# Changing a minibinder against an NYN domain-containing protein

The target is an NYN domain-containing protein from Actinomycetes.

Target sequence: MTTYLLIDGENIDATLGMSVLGRRPNPDERPRWDRVLGFPEEAWGVSARGLFFLNASSGQMPMSFVQALLAMNFHPIPLASDGDEKVVDVGIQRTLEAIGEQQDGDVLLASHDGDFVPQVEALLQQGRRVGVLCFREFLSAQLAELDGIEIYDLESDVQAFNTALPRVKIIPLYQFDPTKYL

Starting binder: RREEIRRLERELERIAREQGYSKTSSYFADKLIGIFDGEDFDEALEELARRDPVFRRAWELFLRLQEARQ

Backbone model:
């Protein structure tokens, strides 16, 4: 029985910069990827095989960056394509499909992207355990609506950050208490 | 060759422990994550190694370890 942690690193970093901070993150605002890799043991009682997906199509990926991921105990998966396709999304989709062809395998996915709905839904329907690590307010609604999916917040659940992030908490209307703002 | 790999692993573990980490991978994660903004990773890595001699030694050992494992 193997548990896979699939990291859509560019998606996480882009969401942190563009949606959470509104600027390029400072070094101390980025996730502690060692805590992310350790989270499956804390939450599910299992160690995970960490796959870190990278877009290498630009040719601007230094070997030292790959060595850094290896040093942090990830398996770096640098992908390239000649076309316009989203190579990391396709790589993760194919990986999810391959896991679904195995006899067993559970998944933790670090991404916000709704492109993975068909593959995640198929795994859930097979009885696999699937969780998503994300900033909750930016997760695709279609992923969030899947029956049986588990959602873990990178800051509050995984505790992946050493500094507080300036996040806007979305309040469901039925929970809204206006007196807290007066 | 196998003895060299184990020697390098033990030395890295010793450095990480002296720096307050139970795992070598946690030590490297703490040092490296802040330069993953990617624009000038090699330059940022060289600057980190320049200002932190302990990290410089650990990184050199790690690269030797990776080479020995091939």
């Amino acid at each position: 029985m193997t548990t896979y942690l699939l990291i859509d690193g560019e998606n996480i970093d882009a969401t942190l910069g563009m949606s959470v901070l509104g600027r390029r993150p400072n070094p101390d605002e980025r996730p502690r990827w060692d805590r992310v890799l350790g989270f499956p043991e804390e939450a599910w009682g299992v160690s995970a095989r960490g796959l870190f997906f990278l877009n290498a199509s630009s040719g601007q990926m230094p070997m030292s960056f790959v060595q850094a991921l290896l040093a942090m105990n990830f398996h770096p998966i640098p992908l390239a394509s000649d076309g316009d396709e989203k190579v990391v999304d396709v790589g993760i989709q194919r990986t999810l499909e391959a896991i679904g062809e195995q006899q067993d395998g559970d998944v933790l996915l670090a991404s916000h992207d709704g492109d993975f709905v068909p593959q995640v839904e198929a795994l859930l329907q097979q009885g696999r355990r699937v969780g998503v690590l994300c900033f909750r307010e930016f997760l695709s609604a279609q992923l969030a609506e899947l029956d049986g999916i588990e959602i873990y917040d990178l800051e509050s659940d995984v505790q992946a950050f050493n500094t507080a992030l300036p996040r806007v908490k979305i309040i469901p209307l039925y929970q809204f208490d206006p007196t807290k703002y007066l | 060759r196998r003895e060299e790999i184990r020697r390098l692993e033990r030395e890295l573990e010793r450095i990480a422990r002296e720096q307050g980490y139970s795992k070598t991978s946690s030590y490297f994660a703490d040092k490296l994550i802040g330069i993953f903004d990617g624009e000038d990773f090699d330059e940022a890595l060289e600057e980190l190694a320049r200002r932190d001699p302990v990290f410089r030694r650990a990184w050199e050992l790690f690269l030797r370890l990776q080479e020995a494992r091939q």

Nothing here is measured in a lab: structures and outcomes alike are computed predictions.

## Round 1: L32R/F36L

Binder L32 rests on target A68, and binder F36 on target W33, F65, A68, L69 and M72. Under L32R/F36L, the interface is predicted to become much weaker, so the starting design remains the running best.

No reliable pose emerges. A charge beside this hydrophobic patch and a smaller side chain within it could both be costly.

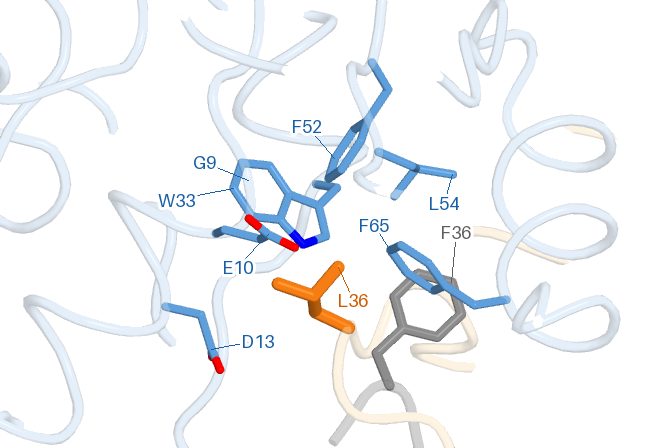
F36L near target W33, F52 and F65, with the old side chain gray, the new one orange and target residues blue. Here and below, any dashes link polar atoms that lie close in one sampled model; the discussion ignores those that don't recur across predictions.

## Round 2: E39D/L63K

Binder E39 forms a salt bridge with target R24, and binder L63 lies against target Q67. In the prediction, E39D/L63K renders the binder less sticky, and both changes are dropped.

The binder's placement is uncertain. Aspartate keeps the charge but may reach the arginine less easily, while lysine may pack less well than leucine.

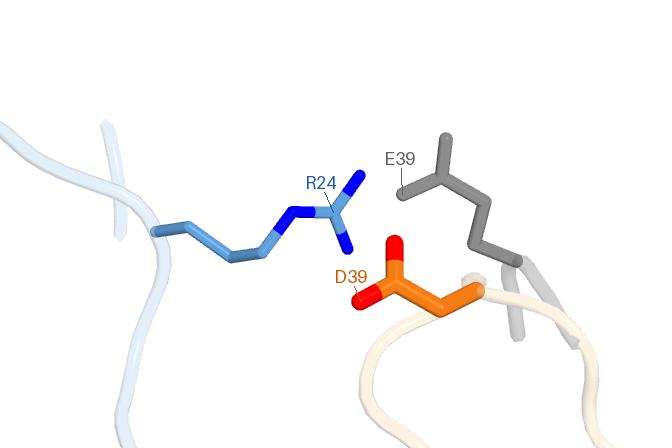
E39D beside target R24, with the variant laid onto the earlier pose.

## Round 3: A29R/D30A/F41Y

Binder A29 touches target D34 and M72, binder D30 pairs with target R32, and binder F41 covers target S64, F65 and A68. The predicted outcome for A29R/D30A/F41Y is a loss of affinity, and the running best stands.

Without a dependable structure, the bulky arginine, the removed salt bridge and the added hydroxyl all remain possible causes.

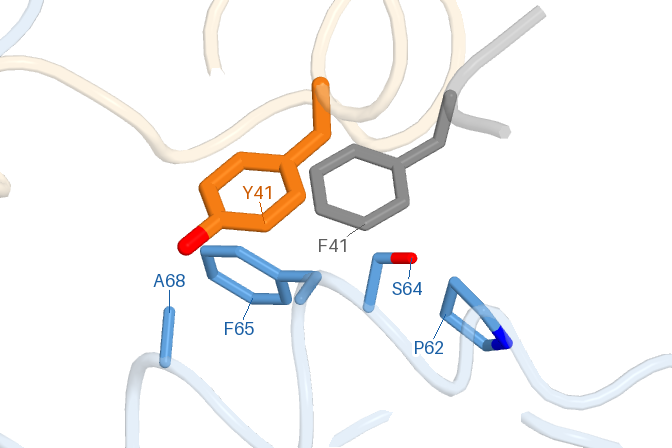
F41Y among target P62, S64, F65 and A68.

## Round 4: L32F/I33G

In the binder's second helix, L32 contacts target A68, while I33 only grazes target P31 and W33. Were the binder to take on L32F/I33G, the expected result would be improved binding. This becomes the running best.

Binder F32 reaches target M72 as well as A68, whereas binder G33 makes little contact. The following loop rearranges: its I35 gains a backbone hydrogen bond to target W33 and meets target F65 and M72, while its F36 leaves target W33, A68 and L69. Wider hydrophobic coverage, a freer backbone or both may explain the gain.

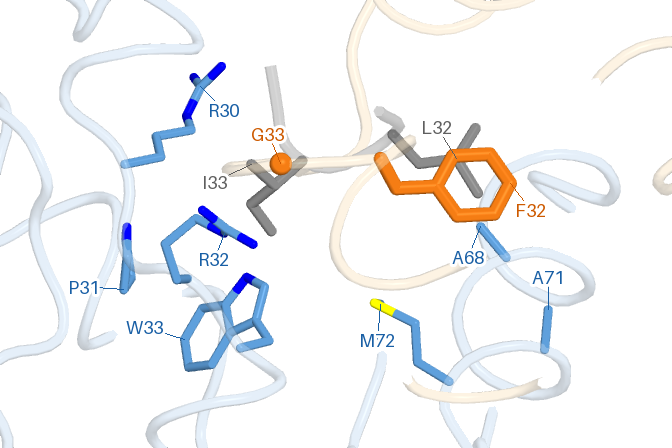
L32F/I33G near target P31, R32, W33, A68 and M72.

## Round 5: G34P/F36W

In the binder's loop, G34 skims target P27, R30, P31 and R32, and F36 now lies against target G9, E10, D13, R30, F52 and F65. Under G34P/F36W, the interface is predicted to become much stronger. Both changes are carried forward.

Binder W36 covers target W33, F65, A68, L69 and M72 and makes a backbone hydrogen bond to target R30. Binder I35 gives up its recent contacts, and binder D37 gains salt bridges to target R24 and R30. The large indole plausibly fills the hydrophobic patch while proline steadies the loop, though their contributions cannot be separated.

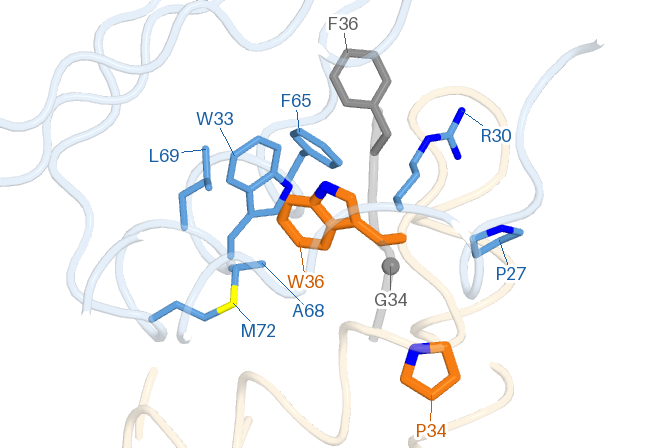
G34P/F36W with target P27, R30, W33, F65 and M72, the old binder laid onto the new pose.

## Round 6: A29Q/G33I

Binder A29 sits against target D34 and M72, and binder G33 brushes target P27, D28 and R32. As modelled, A29Q/G33I makes the binder far less sticky, and the pair is set aside.

Binder Q29 hydrogen-bonds to the backbone of target W33 and D34, and binder I33 meets target R32. However, binder S25 loses its hydrogen bond to target N73, and binder W36 loses target W33. Accommodating the long glutamine may disturb neighbouring contacts.

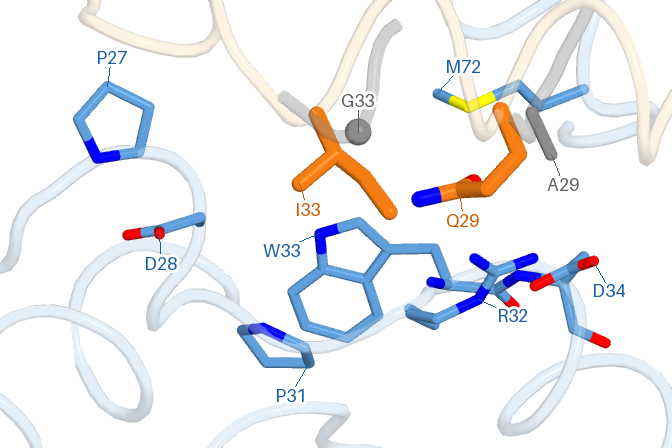
A29Q/G33I near target R32, W33, D34 and M72.

## Round 7: A29H/D42Y

Binder A29 faces target D34 and M72, while D42, in the binder's third helix, hydrogen-bonds to target S64. For A29H/D42Y, the computed outcome is a large loss of affinity. Neither change is kept.

The complex cannot be modelled with confidence. Histidine may be too bulky for its site, and tyrosine is unlikely to reproduce the short aspartate's hydrogen bond.

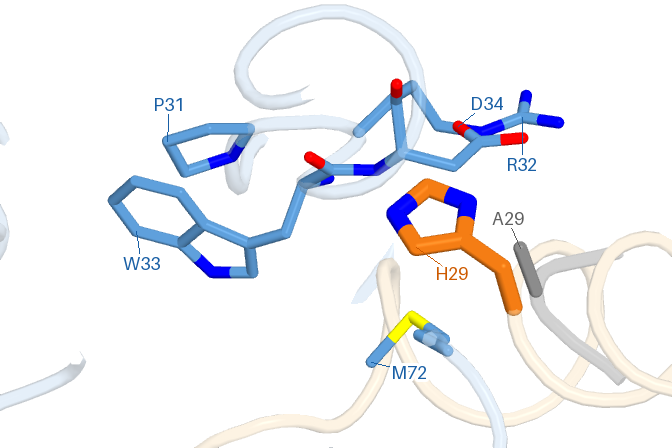
A29H beside target R32, W33, D34 and M72.

## Round 8: P34Q/F62V

Binder P34 lightly touches target P27 and R32, and F62, in the binder's fourth helix, spans target Q67, L70 and A71. Were the binder to adopt P34Q/F62V, predicted binding would fall sharply, so the running best stays.

Binder Q34 finds no lasting partner, and binder V62 scarcely reaches target A71. Binder Q66 picks up target Q67 and L70, apparently without making up for the missing ring or a looser loop.

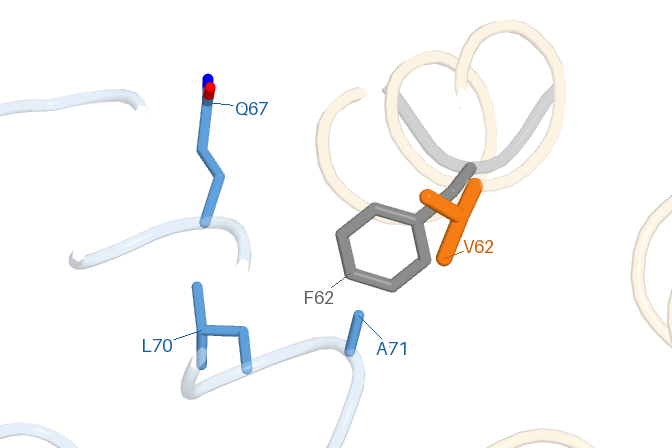
F62V facing target Q67, L70 and A71.

## Round 9: P34L/D37N

Binder P34 skirts target P27 and R32, while binder D37 forms salt bridges with target R24 and R30. Under P34L/D37N, the interface is expected to become much weaker, and the changes are discarded.

Binder L34 settles on target R32 and binder N37 on target F65. Binder W36 loses target A68 and its backbone hydrogen bond to target R30. Neutral asparagine cannot form salt bridges, and losing both charge and proline probably unsettles the loop.

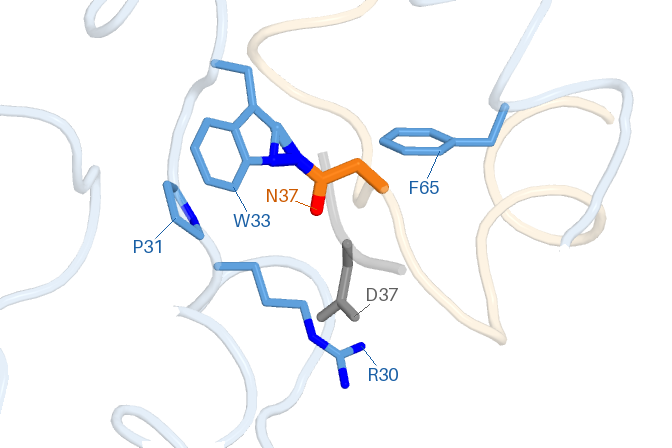
D37N near target R30, W33 and F65, the old binder laid onto the new pose.

## Round 10: A29M/E39R

Binder A29 contacts target D34 and M72, and binder E39 pairs with target R24. In the prediction, A29M/E39R leaves the binder far less sticky. The running best is unchanged.

Binder M29 reaches target L37 and M72, binder R39 only grazes target P27, and binder S25 and W36 lose hydrogen bonds. Methionine may displace the helix, while the reversed charge is probably unwelcome near the target's arginines.

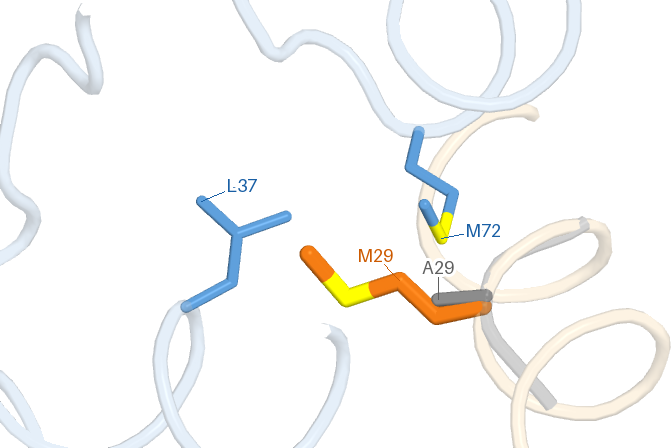
A29M with target L37 and M72, the old binder laid onto the new pose.

## Round 11: F32Y/D37A

Binder F32 rests on target A68 and M72, and binder D37 bridges target R24 and R30. The predicted outcome for F32Y/D37A is a large drop in affinity, and neither change survives.

Binder Y32 keeps the packing and adds a hydrogen bond to the backbone of target A68, while binder A37 merely brushes target P27. As in round 9, the missing salt bridges are a likely cause, though burying a hydroxyl may also cost something.

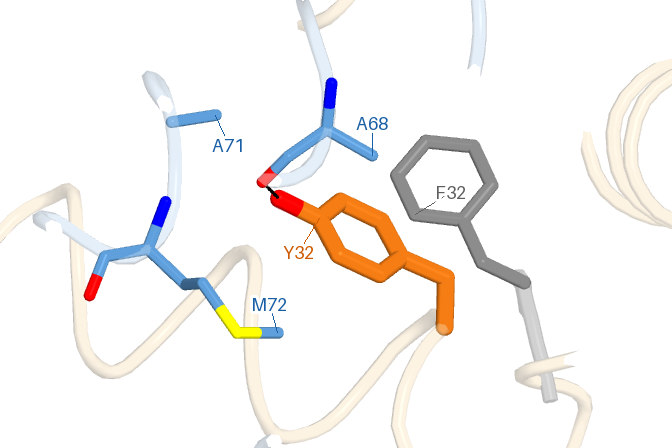
F32Y against target A68, A71 and M72.

## Round 12: A29G/D30V

Binder A29 touches target D34 and M72, and binder D30 now sits near the like charge of target D34. Were the binder to take on A29G/D30V, the computed result would be much poorer binding. Both changes are dropped.

Binder V30 removes the repulsion and leans on target R32, but binder G29 hardly touches the target, and binder S25 loses its hydrogen bond to target N73. Glycine probably leaves a gap and makes the helix less stable.

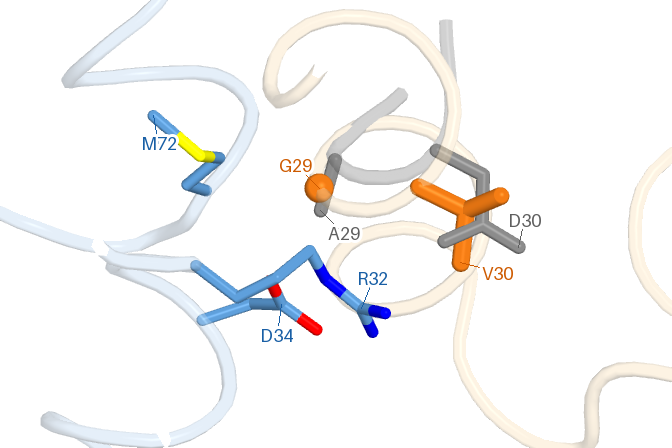
A29G/D30V beside target R32, D34 and M72.

## Round 13: I35M/E39L/L45Q

Binder I35 and L45 make only glancing contact with target P27 and S64 respectively, while binder E39 pairs with target R24. Under I35M/E39L/L45Q, the modelled interface becomes much weaker, and the running best holds.

There is no trustworthy pose to explain this. Leucine cannot keep the salt bridge, and a polar residue at binder position 45 might disturb the binder's own fold.

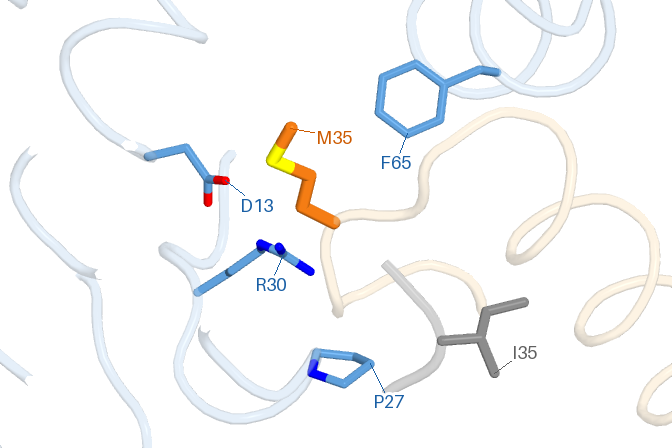
I35M near target D13, P27, R30 and F65, with the variant laid onto the earlier pose.

## Round 14: A29L/F41A

Binder A29 meets target D34 and M72, and binder F41 lies across target S64, F65 and A68. As computed, A29L/F41A renders the binder far less sticky, so it is not retained.

The new contacts are uncertain. Alanine cannot cover the surface that a phenyl ring does, and leucine may crowd the second helix against the target.

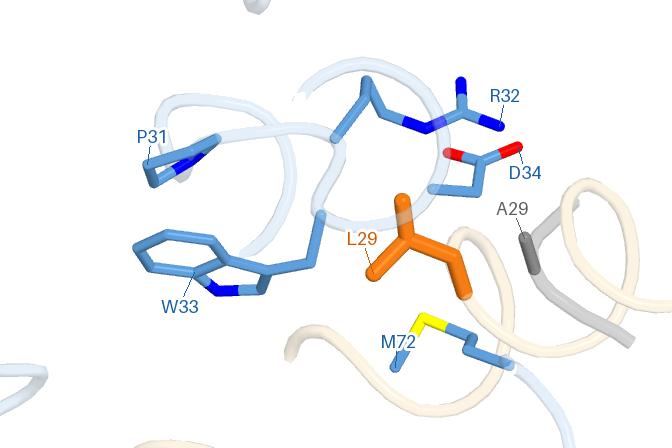
A29L near target R32, W33, D34 and M72.

## Round 15: A29V/G33I/G38A

Binder A29 rests on target D34 and M72. Binder G33 skims target P27, D28 and R32, and binder G38 skims target P62 and F65. For A29V/G33I/G38A, the predicted outcome is a gain of affinity, and all three changes enter the running best.

Binder V29 adds target R32 to alanine's contacts, binder I33 lies on target P27 and R30, and binder A38 has no consistent partner. Binder S26 gains a hydrogen bond to target D34, although binder W36 loses target A68 and its hydrogen bond to target R30. Compact valine may fill a space that longer side chains overrun. G33I also appears in round 6, so its value may depend on its neighbours.

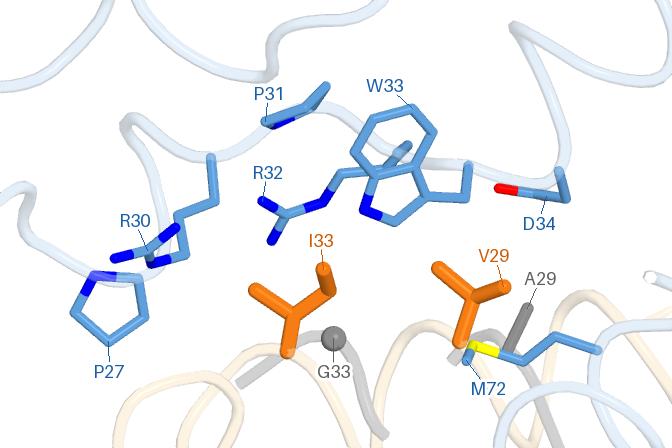
A29V/G33I among target P27, R30, R32, D34 and M72.

## Round 16: S25I/F28V/P34L

Binder S25 contacts target M72 and N73, binder F28 covers target A71, and binder P34 now rests on target P27. Were the binder to adopt S25I/F28V/P34L, the expected result would be a large loss of binding. The running best stays.

No convincing pose is found. Extra bulk in place of serine, a missing aromatic ring and a loop without proline could each contribute.

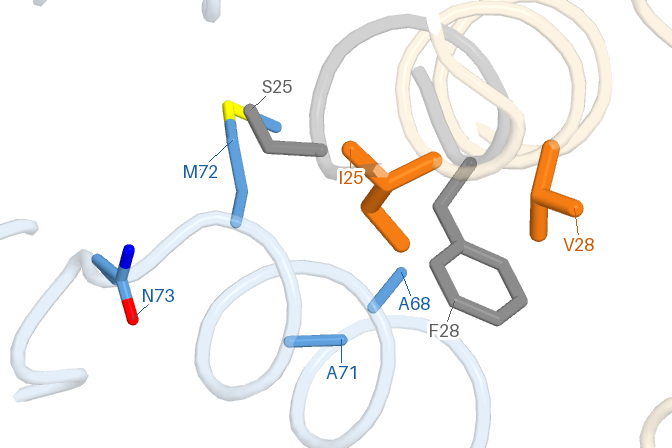
S25I/F28V near target A68, A71, M72 and N73.

## Round 17: S26E/F28I

Binder S26 hydrogen-bonds to target D34, and binder F28 lies on target A71. Under S26E/F28I, the interface is predicted to become much weaker, and the pair is discarded.

The binding geometry is unresolved. Glutamate would plausibly repel target D34, and isoleucine may cover the small target alanine less well than a flat ring does.

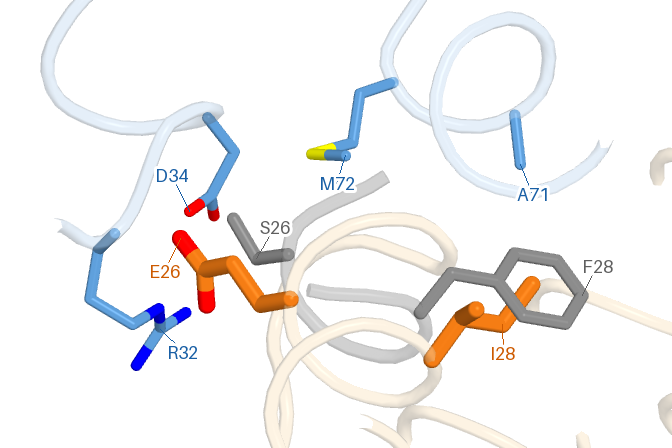
S26E/F28I near target R32, D34, A71 and M72.

## Round 18: S26N/P34M/W36L

Binder S26 hydrogen-bonds to target D34, binder P34 touches target P27, and binder W36 nestles among target R30, W33, F52, F65 and M72. In the prediction, S26N/P34M/W36L makes the binder far less sticky, and none of the changes is kept.

Binder N26 still touches target D34 but lacks the hydrogen bond, and binder M34 stays on target P27. Binder L36 retains only target F65 and M72, suggesting that leucine underfills this site, as it may in round 1.

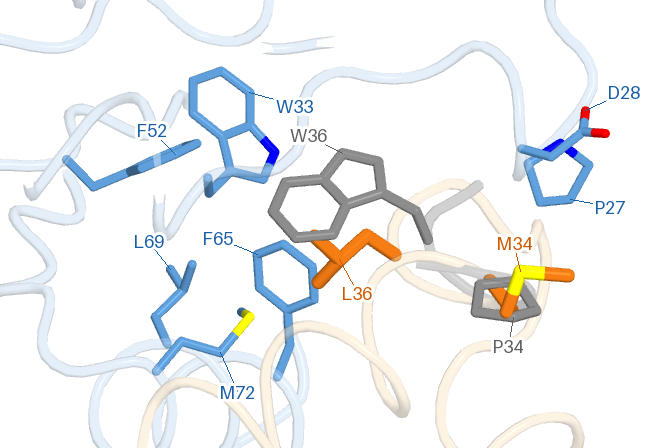
P34M/W36L with target P27, W33, F52, F65 and M72.

## The resulting design

The best design overall comes from round 15. It carries A29V/L32F/G34P/F36W/G38A, with binder position 33 back at its original isoleucine, and is predicted to bind far better than the start, with a confidently modelled interface.

Final binder: RREEIRRLERELERIAREQGYSKTSSYFVDKFIPIWDAEDFDEALEELARRDPVFRRAWELFLRLQEARQ

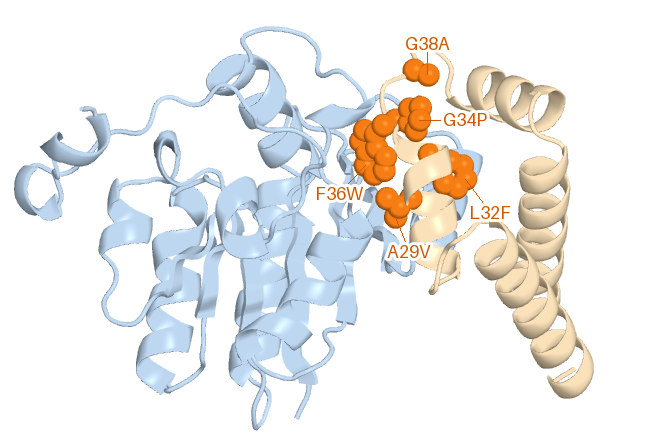
The whole final complex, with the target pale blue, the binder pale orange and side chains that differ from the start as orange spheres.

## What this target wants from a binder

Every round combines changes, so preferences at single positions are inferences. The predictions favor aromatic coverage of the target's hydrophobic face. Binder W36 sits among target W33, F52, F65 and M72, while binder F28, F32, F41, W59 and F62 line the target helix running from S64 to M72.

They also favor a compact side chain, valine or alanine, at binder position 29, and proline at 34. Polar contacts frame this core: binder D37 pairs with target R24 and R30, binder D30 with target R32, and binder S26 and D42 hydrogen-bond to target D34 and S64 respectively.

The predictions argue against shrinking the aromatic residues, placing glycine or a long side chain at binder position 29, replacing the loop proline, or removing the negative charges at binder positions 37 and 39 near the target's arginines.